# Tuning an antibody against Pichia PCC1

An arginine stands out from a helix of the target, the EKC/KEOPS complex subunit PCC1 from Pichia, with acidic and hydrophobic side chains around it. Our antibody Fv covers this patch. All structures and binding effects here are inferred by computation rather than observed.

Target sequence: MPFPVSVQVNIPFGSIEQARIARDALRPDPVLKSDQSSLEYSVQDSQLNISVRGVDDRIVRVSVNNVLENLKTIIECFEVFSQSG

Starting antibody: VH: DVQLQESGPSLVKPSQTLSLTCSVTGDSVSLGAWSWIRKFPGNRLEYMGYVLFNGKTLYNPSLKSRISITRDTSKNQYYLDLNSVTTEDTATYYCANYYLDYWGQGTLVTVSA VL: DIVLTQSPATLSVTPGNSVSLSCRASQSVSSFLHWYQQKSHESPRLLIKYINTLESGIPSRFSGSGSGTDFTLSINSVETEDFGMYFCQQDESYPYTFGGGTKLEIK

The predicted pose of the binder on its target:
Amino acid sequence: MPFPVSVQVNIPFGSIEQARIARDALRPDPVLKSDQSSLEYSVQDSQLNISVRGVDDRIVRVSVNNVLENLKTIIECFEVFSQSG
Amino acid sequence: DVQLQESGPSLVKPSQTLSLTCSVTGDSVSLGAWSWIRKFPGNRLEYMGYVLFNGKTLYNPSLKSRISITRDTSKNQYYLDLNSVTTEDTATYYCANYYLDYWGQGTLVTVSA
Amino acid sequence: DIVLTQSPATLSVTPGNSVSLSCRASQSVSSFLHWYQQKSHESPRLLIKYINTLESGIPSRFSGSGSGTDFTLSINSVETEDFGMYFCQQDESYPYTFGGGTKLEIK
């Protein structure tokens, strides 16, 4: 296994629609190469599942922190949207 | 409710850029996610791409680097630019939300010399 | 790209009879399979989302079924307003794709 360190991040959303758009908002640039880590995204029901794999603990921690920071911004957008509705 | 309306030229010459506007009412362009789709003669539909609330875009690889989707949140509009068009780009163009449950009326764009 | 193959290309039916339209995916689309109707000179209209969830305002004579790669749109007791084009669409993986369509016409 070229990426021996892994973390699974599972995020529940209020709807499958929110989970889908969150997946796409978090997805890295298609030209992003990574010889040190990989991220795989899936949506099941209303849950976004993210598999973060990397060469060592530090790379995985950095990747997870970046995902969580971006996720915070997305969730804040959903909260504003929900209050407006 | 949510309504989308395409506008732009109906005739474009080959090698030019096709530029369309989608005007959105009943929802905020800045808080949503928005798509462009086209229907060729012969009833073939093609998903062209989207722009998300954070400005991130994703384009159909079949359009290579010819496509650009942008938005102007102050006008509550988003746009399609398709460069270097040929007669094969003749189609009815639709704007729609990301989930494809709200569609504009569609606008026929003919590419002809 | 995930290819969605719809069959038949054209389906002739007498109003009052029931029909089934097929959509087959070249690889699994999980539950991300949706059905659209498009009548002449109109925009596509979402009928069914996520295989079998009827969109609000769509008559109950429409239903969807299937899983993975094989999907069916069923219309029980076809009415004259149901004639037109029907498309399946997947958004499991990018690029999102549509089927080639089935034309439902009066027999």

Numbering runs sequentially along each chain. Residues marked HC (heavy chain) or LC (light chain) are the antibody's, and all others are the target's. Each design modifies the current lead, the best so far, and is compared with it.

## 1. LC Ser31 to Gln

LC Ser31, in CDR-L1, makes no lasting contact with the target. The Gln mutant is predicted to bind more tightly than the starting antibody and becomes the current lead. Glutamine rests against Ile16 and hydrogen-bonds to the Asp45 backbone, so its extra length probably bridges a gap that serine cannot.

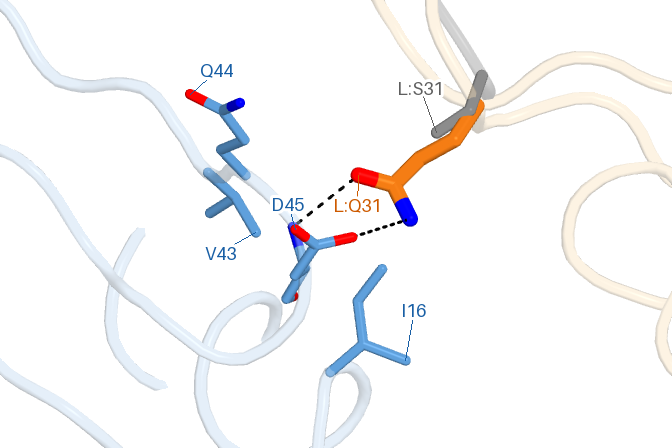
LC Ser31 to Gln near Ile16, Gln44 and Asp45, with the old side chain gray, the new one orange and target residues blue. Only one of the repeated predictions is pictured each time, with dashes for its possible hydrogen bonds; some don't hold up in repeat predictions, and the text doesn't count them.

## 2. HC Tyr99 to Phe

HC Tyr99, in CDR-H3, lies against Glu17 and hydrogen-bonds to its backbone. With Phe, predicted binding moves neither up nor down, so the lead stands. The ring now meets Glu17, Arg20 and Ile21, but the hydrogen bond disappears and HC Leu52 leaves Ile21. The gains and losses seem to cancel.

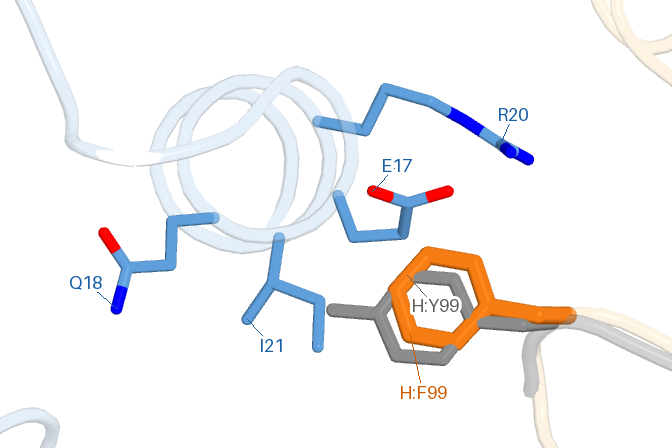
HC Tyr99 to Phe beside Glu17, Arg20 and Ile21.

## 3. HC Asp101 to Gln

HC Asp101, in CDR-H3, has no regular partner on the target. Predicted affinity for the Gln variant goes down, and it is dropped. Glutamine finds no partner either, while HC Leu52 loses Ile21 and HC Lys56 loses its hydrogen bond to the Arg27 backbone. The aspartate may support the binding loops indirectly.

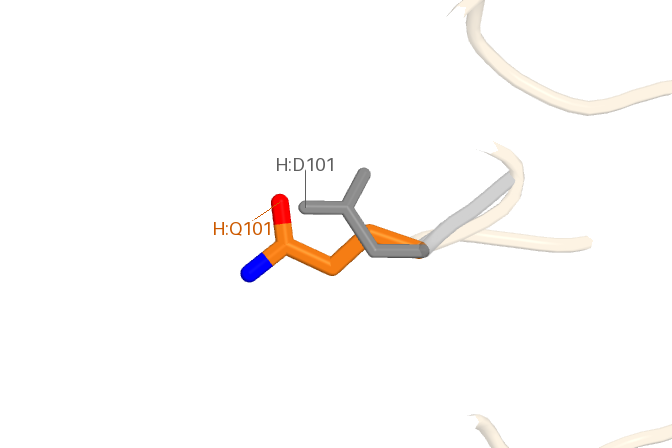
HC Asp101 to Gln, with the old antibody overlaid on the new pose and no target residue near enough to draw.

## 4. LC Tyr50 to Arg

LC Tyr50, in CDR-L2, contacts Ile16, Glu17 and Arg20 and hydrogen-bonds to the latter two. Introduced into the current lead, Arg produces a predicted loss in binding, so tyrosine stays. The variant cannot be placed reliably on the target, leaving its contacts unknown. Plausibly, a flexible, positive side chain beside Arg20 is a poor replacement for a ring that both packs and hydrogen-bonds.

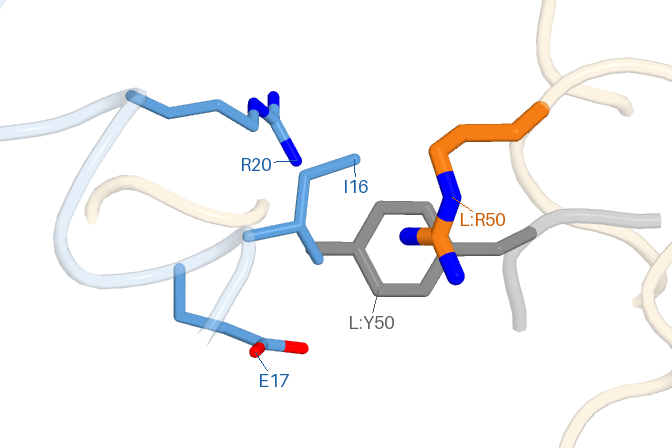
LC Tyr50 to Arg near Ile16, Glu17 and Arg20.

## 5. HC Leu31 to Ser, HC Ala33 to Ser and HC Tyr99 to Phe

In CDR-H1, HC Leu31 leans on Val80 and Phe81, and HC Ala33 grazes Ile21. HC Tyr99 holds Glu17 as before. This combination is expected to bind more tightly and becomes the current lead.

HC Ser31 retains only Phe81, HC Ser33 still grazes Ile21, and HC Phe99 repeats the trade seen in design 2. Since Phe alone was neutral, the serines probably contribute, perhaps together with it, but the contacts do not reveal how.

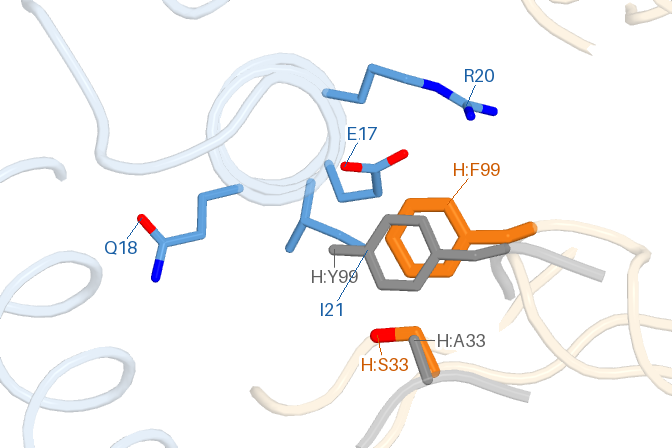
HC Tyr99 to Phe and HC Ala33 to Ser near Glu17, Arg20 and Ile21.

## 6. LC Tyr94 to Phe

LC Tyr94, in CDR-L3, only brushes Arg27. In the Phe variant, modelled binding is about as strong as in the current lead, which is retained. Phenylalanine makes no consistent contact, and HC Tyr98 loses its packing against Asp24. The deleted hydroxyl apparently contributes little.

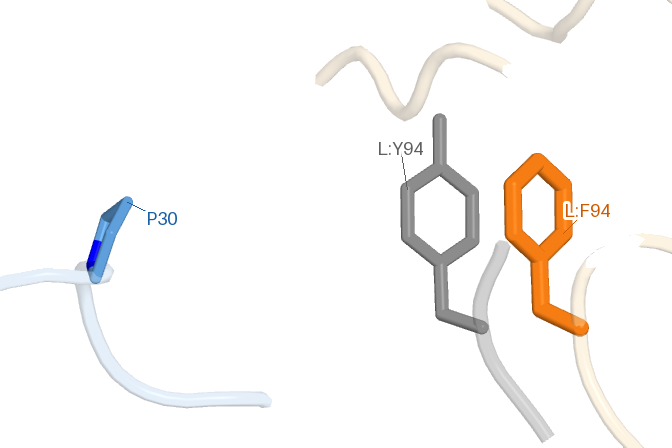
LC Tyr94 to Phe near Pro30.

## 7. HC Tyr98 to His

HC Tyr98, in CDR-H3, contacts Arg20, Ile21 and Asp24 and hydrogen-bonds to Asp24. The His mutant should, by prediction, bind much as the current lead does, and is not adopted.

Histidine loses Arg20 but preserves the rest, suggesting that either polar ring can serve Asp24. Nearby, HC Tyr50 gains a hydrogen bond to the Asp24 backbone, and LC Tyr96 bonds to Arg27 as HC Lys56 releases that residue's backbone.

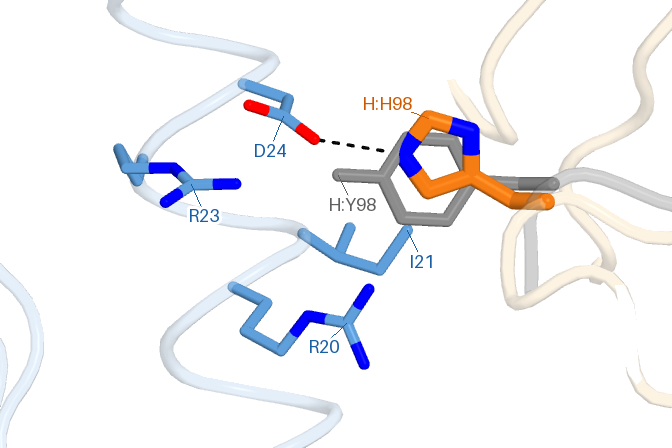
HC Tyr98 to His among Arg20, Ile21, Arg23 and Asp24.

## 8. LC Phe32 to Leu

LC Phe32, in CDR-L1, touches Ile16, Arg20 and Val43. With Leu, the direction of predicted binding is upward, making this the current lead. Leucine contacts only Arg20, while HC Tyr98 gains a hydrogen bond to the Arg20 backbone. The smaller side chain may let the target helix settle better between the chains.

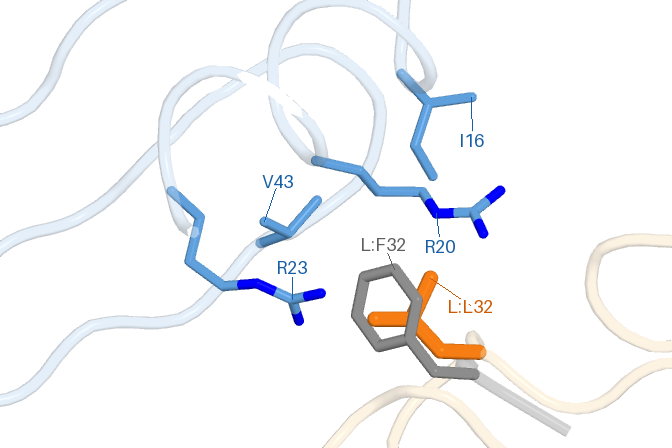
LC Phe32 to Leu near Ile16, Arg20, Arg23 and Val43.

## 9. LC Tyr94 to Phe

This substitution returns on the updated lead, where LC Tyr94 still just reaches Arg27. Predicted affinity stays about the same, and tyrosine remains. Phenylalanine skims Arg27 too, again suggesting that the hydroxyl is dispensable.

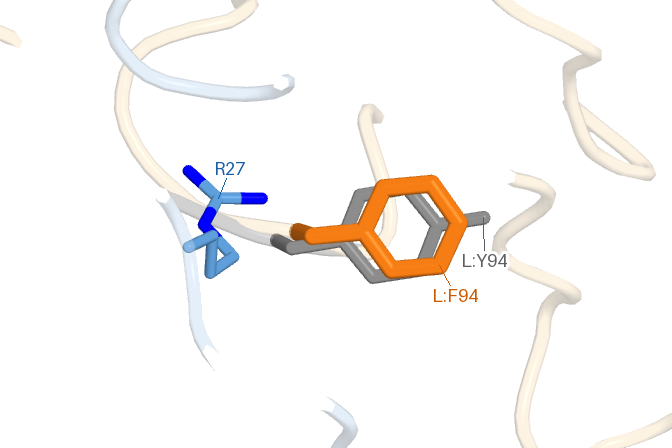
LC Tyr94 to Phe beside Arg27.

## 10. HC Leu58 to Met

HC Leu58, in CDR-H2, makes glancing contact with Arg27. Introducing Met produces no net change in computed binding, so the lead holds. Methionine has no stable contact, although HC Lys56 adds a hydrogen bond to the Asp24 backbone. This position is probably too peripheral for such a mild swap to matter.

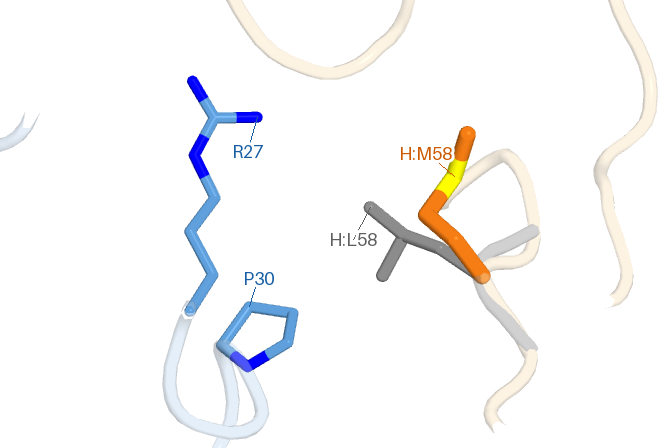
HC Leu58 to Met near Arg27 and Pro30.

## 11. HC Ser30 to Thr, LC Gln31 to Tyr and LC Tyr50 to Trp

HC Ser30, in CDR-H1, grazes Phe81. LC Gln31 touches Ile16 and now hydrogen-bonds to Gln44 and Asp45, while LC Tyr50 engages Ile16, Glu17 and Arg20. This design is predicted to bind far more loosely and is discarded.

HC Thr30 is out of contact. LC Tyr31 lies against Gln44 and Asp45, but gives up Ile16 and keeps only the hydrogen bond to the Asp45 backbone. LC Trp50 retains Ile16 and Glu17 without hydrogen bonds, and both it and LC Leu32 lose Arg20. LC Lys49 gains a salt bridge to Glu17. The bulkier rings likely disrupt the polar network, though no single substitution can be blamed.

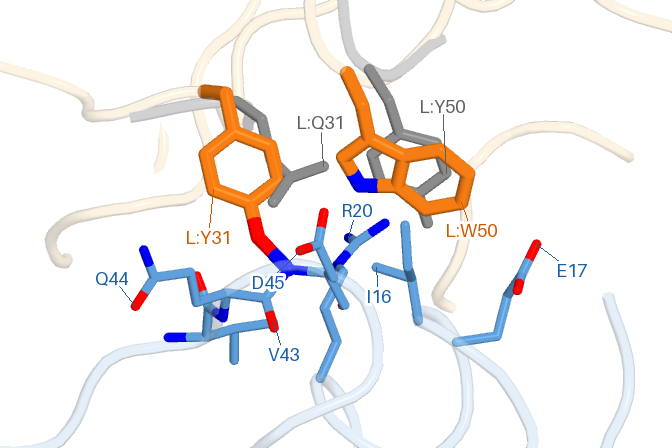
LC Gln31 to Tyr and LC Tyr50 to Trp near Ile16, Glu17, Arg20, Gln44 and Asp45.

## 12. HC Leu52 to Met, HC Asn54 to Ile and LC Tyr50 to Ile

In CDR-H2, HC Leu52 covers Asp24 and Ala25, and HC Asn54 brushes Ala25. LC Tyr50 spans Ile16, Glu17 and Arg20. In this variant, modelled binding is weaker than in the current lead, and none of the substitutions is kept.

HC Met52 adds Ile21 and HC Ile54 settles against Ala25, but HC Phe53 loses Ala25 and Ile74. LC Ile50 reaches only Ile16. Either loss might outweigh the gains, which include new hydrogen bonds to Arg23 and the Asp24 backbone.

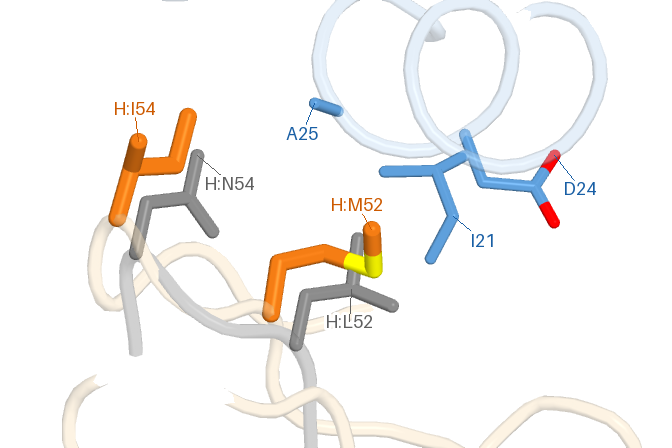
HC Leu52 to Met and HC Asn54 to Ile beside Ile21, Asp24 and Ala25.

## 13. HC Lys56 to Arg, HC Phe99 to Tyr and LC Tyr96 to Arg

HC Lys56, in CDR-H2, hydrogen-bonds to the backbone of Ala25 and Arg27. HC Phe99 meets Glu17, Arg20 and Ile21. LC Tyr96, in CDR-L3, hydrogen-bonds to Arg23 and Asp24. The triple mutant is expected to bind about as well as the current lead, which stays.

HC Arg56 extends the backbone bonding to Asp24 and Pro28, and HC Tyr99 returns to its Glu17 bond. LC Arg96 loses the tyrosine's bonds and puts positive charge near Arg20. LC Asp91 gains a salt bridge to Arg23 but approaches the like-charged Asp24. Repulsion may offset the new bonds.

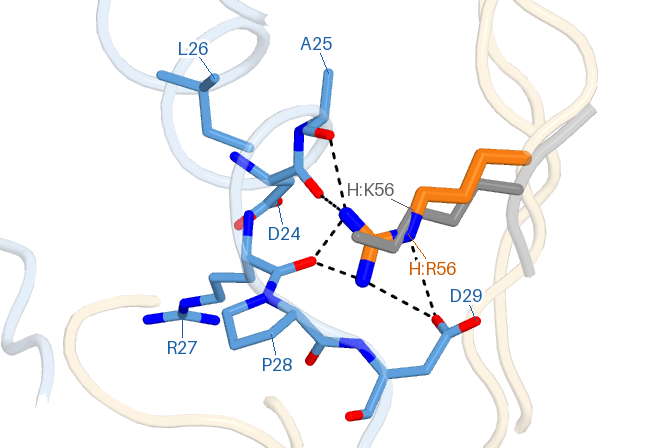
HC Lys56 to Arg alongside the target stretch from Asp24 to Asp29.

## 14. LC Tyr94 to Trp

LC Tyr94 remains in marginal contact with Arg27. With Trp, predicted binding shifts in neither direction, and the lead is unchanged. The larger ring still only skims Arg27, so it seems to find little extra surface. HC Tyr50 gains a hydrogen bond to Asp24, while HC Tyr98 loses its bond to the Arg20 backbone.

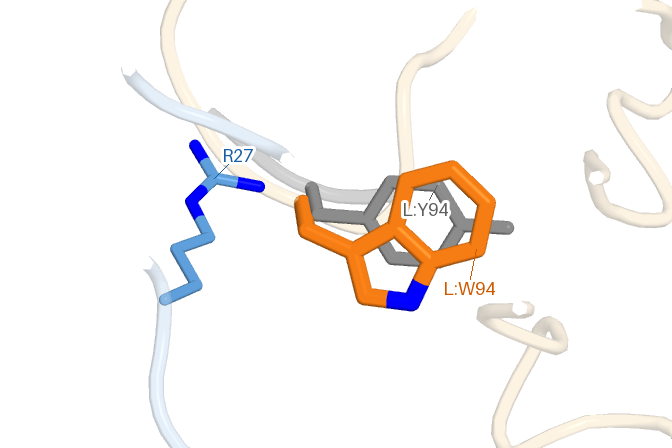
LC Tyr94 to Trp beside Arg27.

## 15. HC Ser31 to Gly, HC Ser33 to Thr and HC Phe99 to His

HC Ser31 rests on Phe81, HC Ser33 grazes Ile21, and HC Phe99 lies across Glu17, Arg20 and Ile21. Predicted affinity for this variant goes down, and it is set aside.

HC Gly31 scarcely reaches Phe81 and Ser82, and HC Thr33 brushes Ile21 and Ser84. HC His99 keeps Glu17 and Ile21 but meets Arg20 through a hydrogen bond. Elsewhere, bonds form to Asp24 and Arg27, while those from HC Tyr98 to the Arg20 backbone and LC Gln31 to the Asp45 side chain break. Thinner packing may be responsible, but the substitutions cannot be separated.

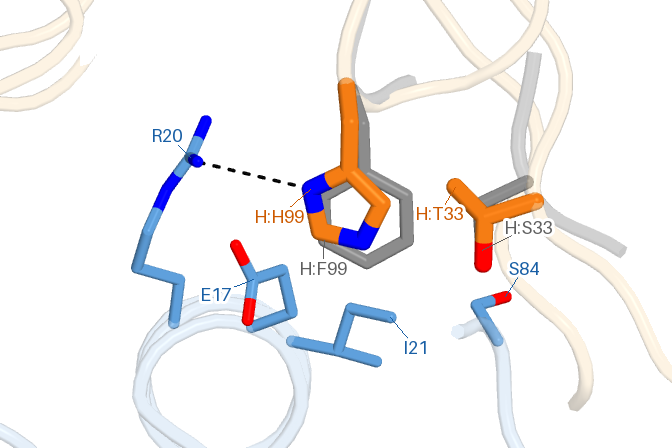
HC Phe99 to His and HC Ser33 to Thr near Glu17, Arg20, Ile21 and Ser84.

## 16. LC Asp91 to Ser

LC Asp91, in CDR-L3, forms a salt bridge with Arg20, and its backbone hydrogen-bonds to Arg23. Introducing Ser produces no net change in predicted binding, so aspartate stays. Serine hydrogen-bonds to Arg20 and preserves the backbone bond, suggesting that a neutral polar partner suffices.

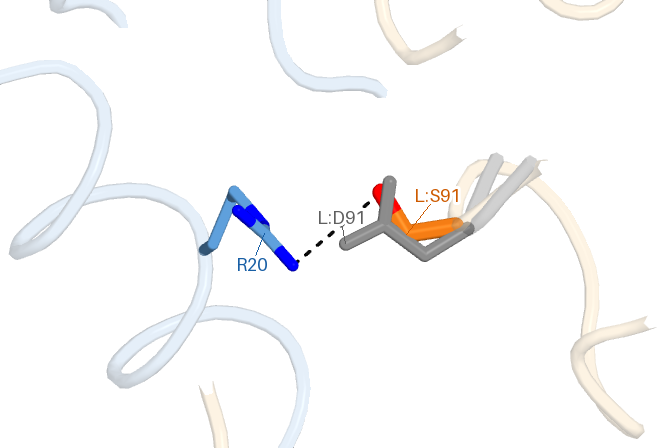
LC Asp91 to Ser beside Arg20.

## What this target wants

The best antibody is design 8, carrying HC Ser31, HC Ser33, HC Phe99, LC Gln31 and LC Leu32. It is predicted to bind far better than the starting antibody, with a confidently modelled interface.

Final antibody: VH: DVQLQESGPSLVKPSQTLSLTCSVTGDSVSSGSWSWIRKFPGNRLEYMGYVLFNGKTLYNPSLKSRISITRDTSKNQYYLDLNSVTTEDTATYYCANYFLDYWGQGTLVTVSA VL: DIVLTQSPATLSVTPGNSVSLSCRASQSVSQLLHWYQQKSHESPRLLIKYINTLESGIPSRFSGSGSGTDFTLSINSVETEDFGMYFCQQDESYPYTFGGGTKLEIK

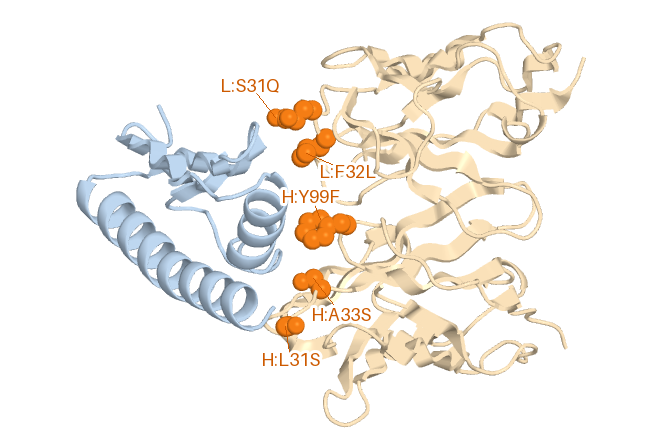
The final complex, with the target pale blue, the antibody pale orange and the substituted side chains as orange spheres.

Around Arg20, the predictions favor tyrosine at LC 50 for combined packing and hydrogen bonding, leucine over phenylalanine at LC 32, and a small polar partner at LC 91, charged or not. At LC 31, they favor glutamine, which reaches Ile16, Gln44 and Asp45.

Along the same helix, they favor Tyr or His at HC 98 to bond with Asp24, and Phe or Tyr at HC 99, with Phe accompanying serines at HC 31 and HC 33 in the best design. HC Lys56 holds exposed target backbone, and LC Tyr96 bonds to Arg23 and Asp24. HC Phe53, never substituted, covers the hydrophobic patch of Ile21, Ala25, Ile74, Cys77, Phe78 and Phe81.

The predictions offer little reward for the swaps tried at LC 94 and HC 58. They argue against glutamine in place of HC Asp101, and against replacing LC Tyr50: every design that does so is predicted to bind more weakly, although only arginine is tested there alone.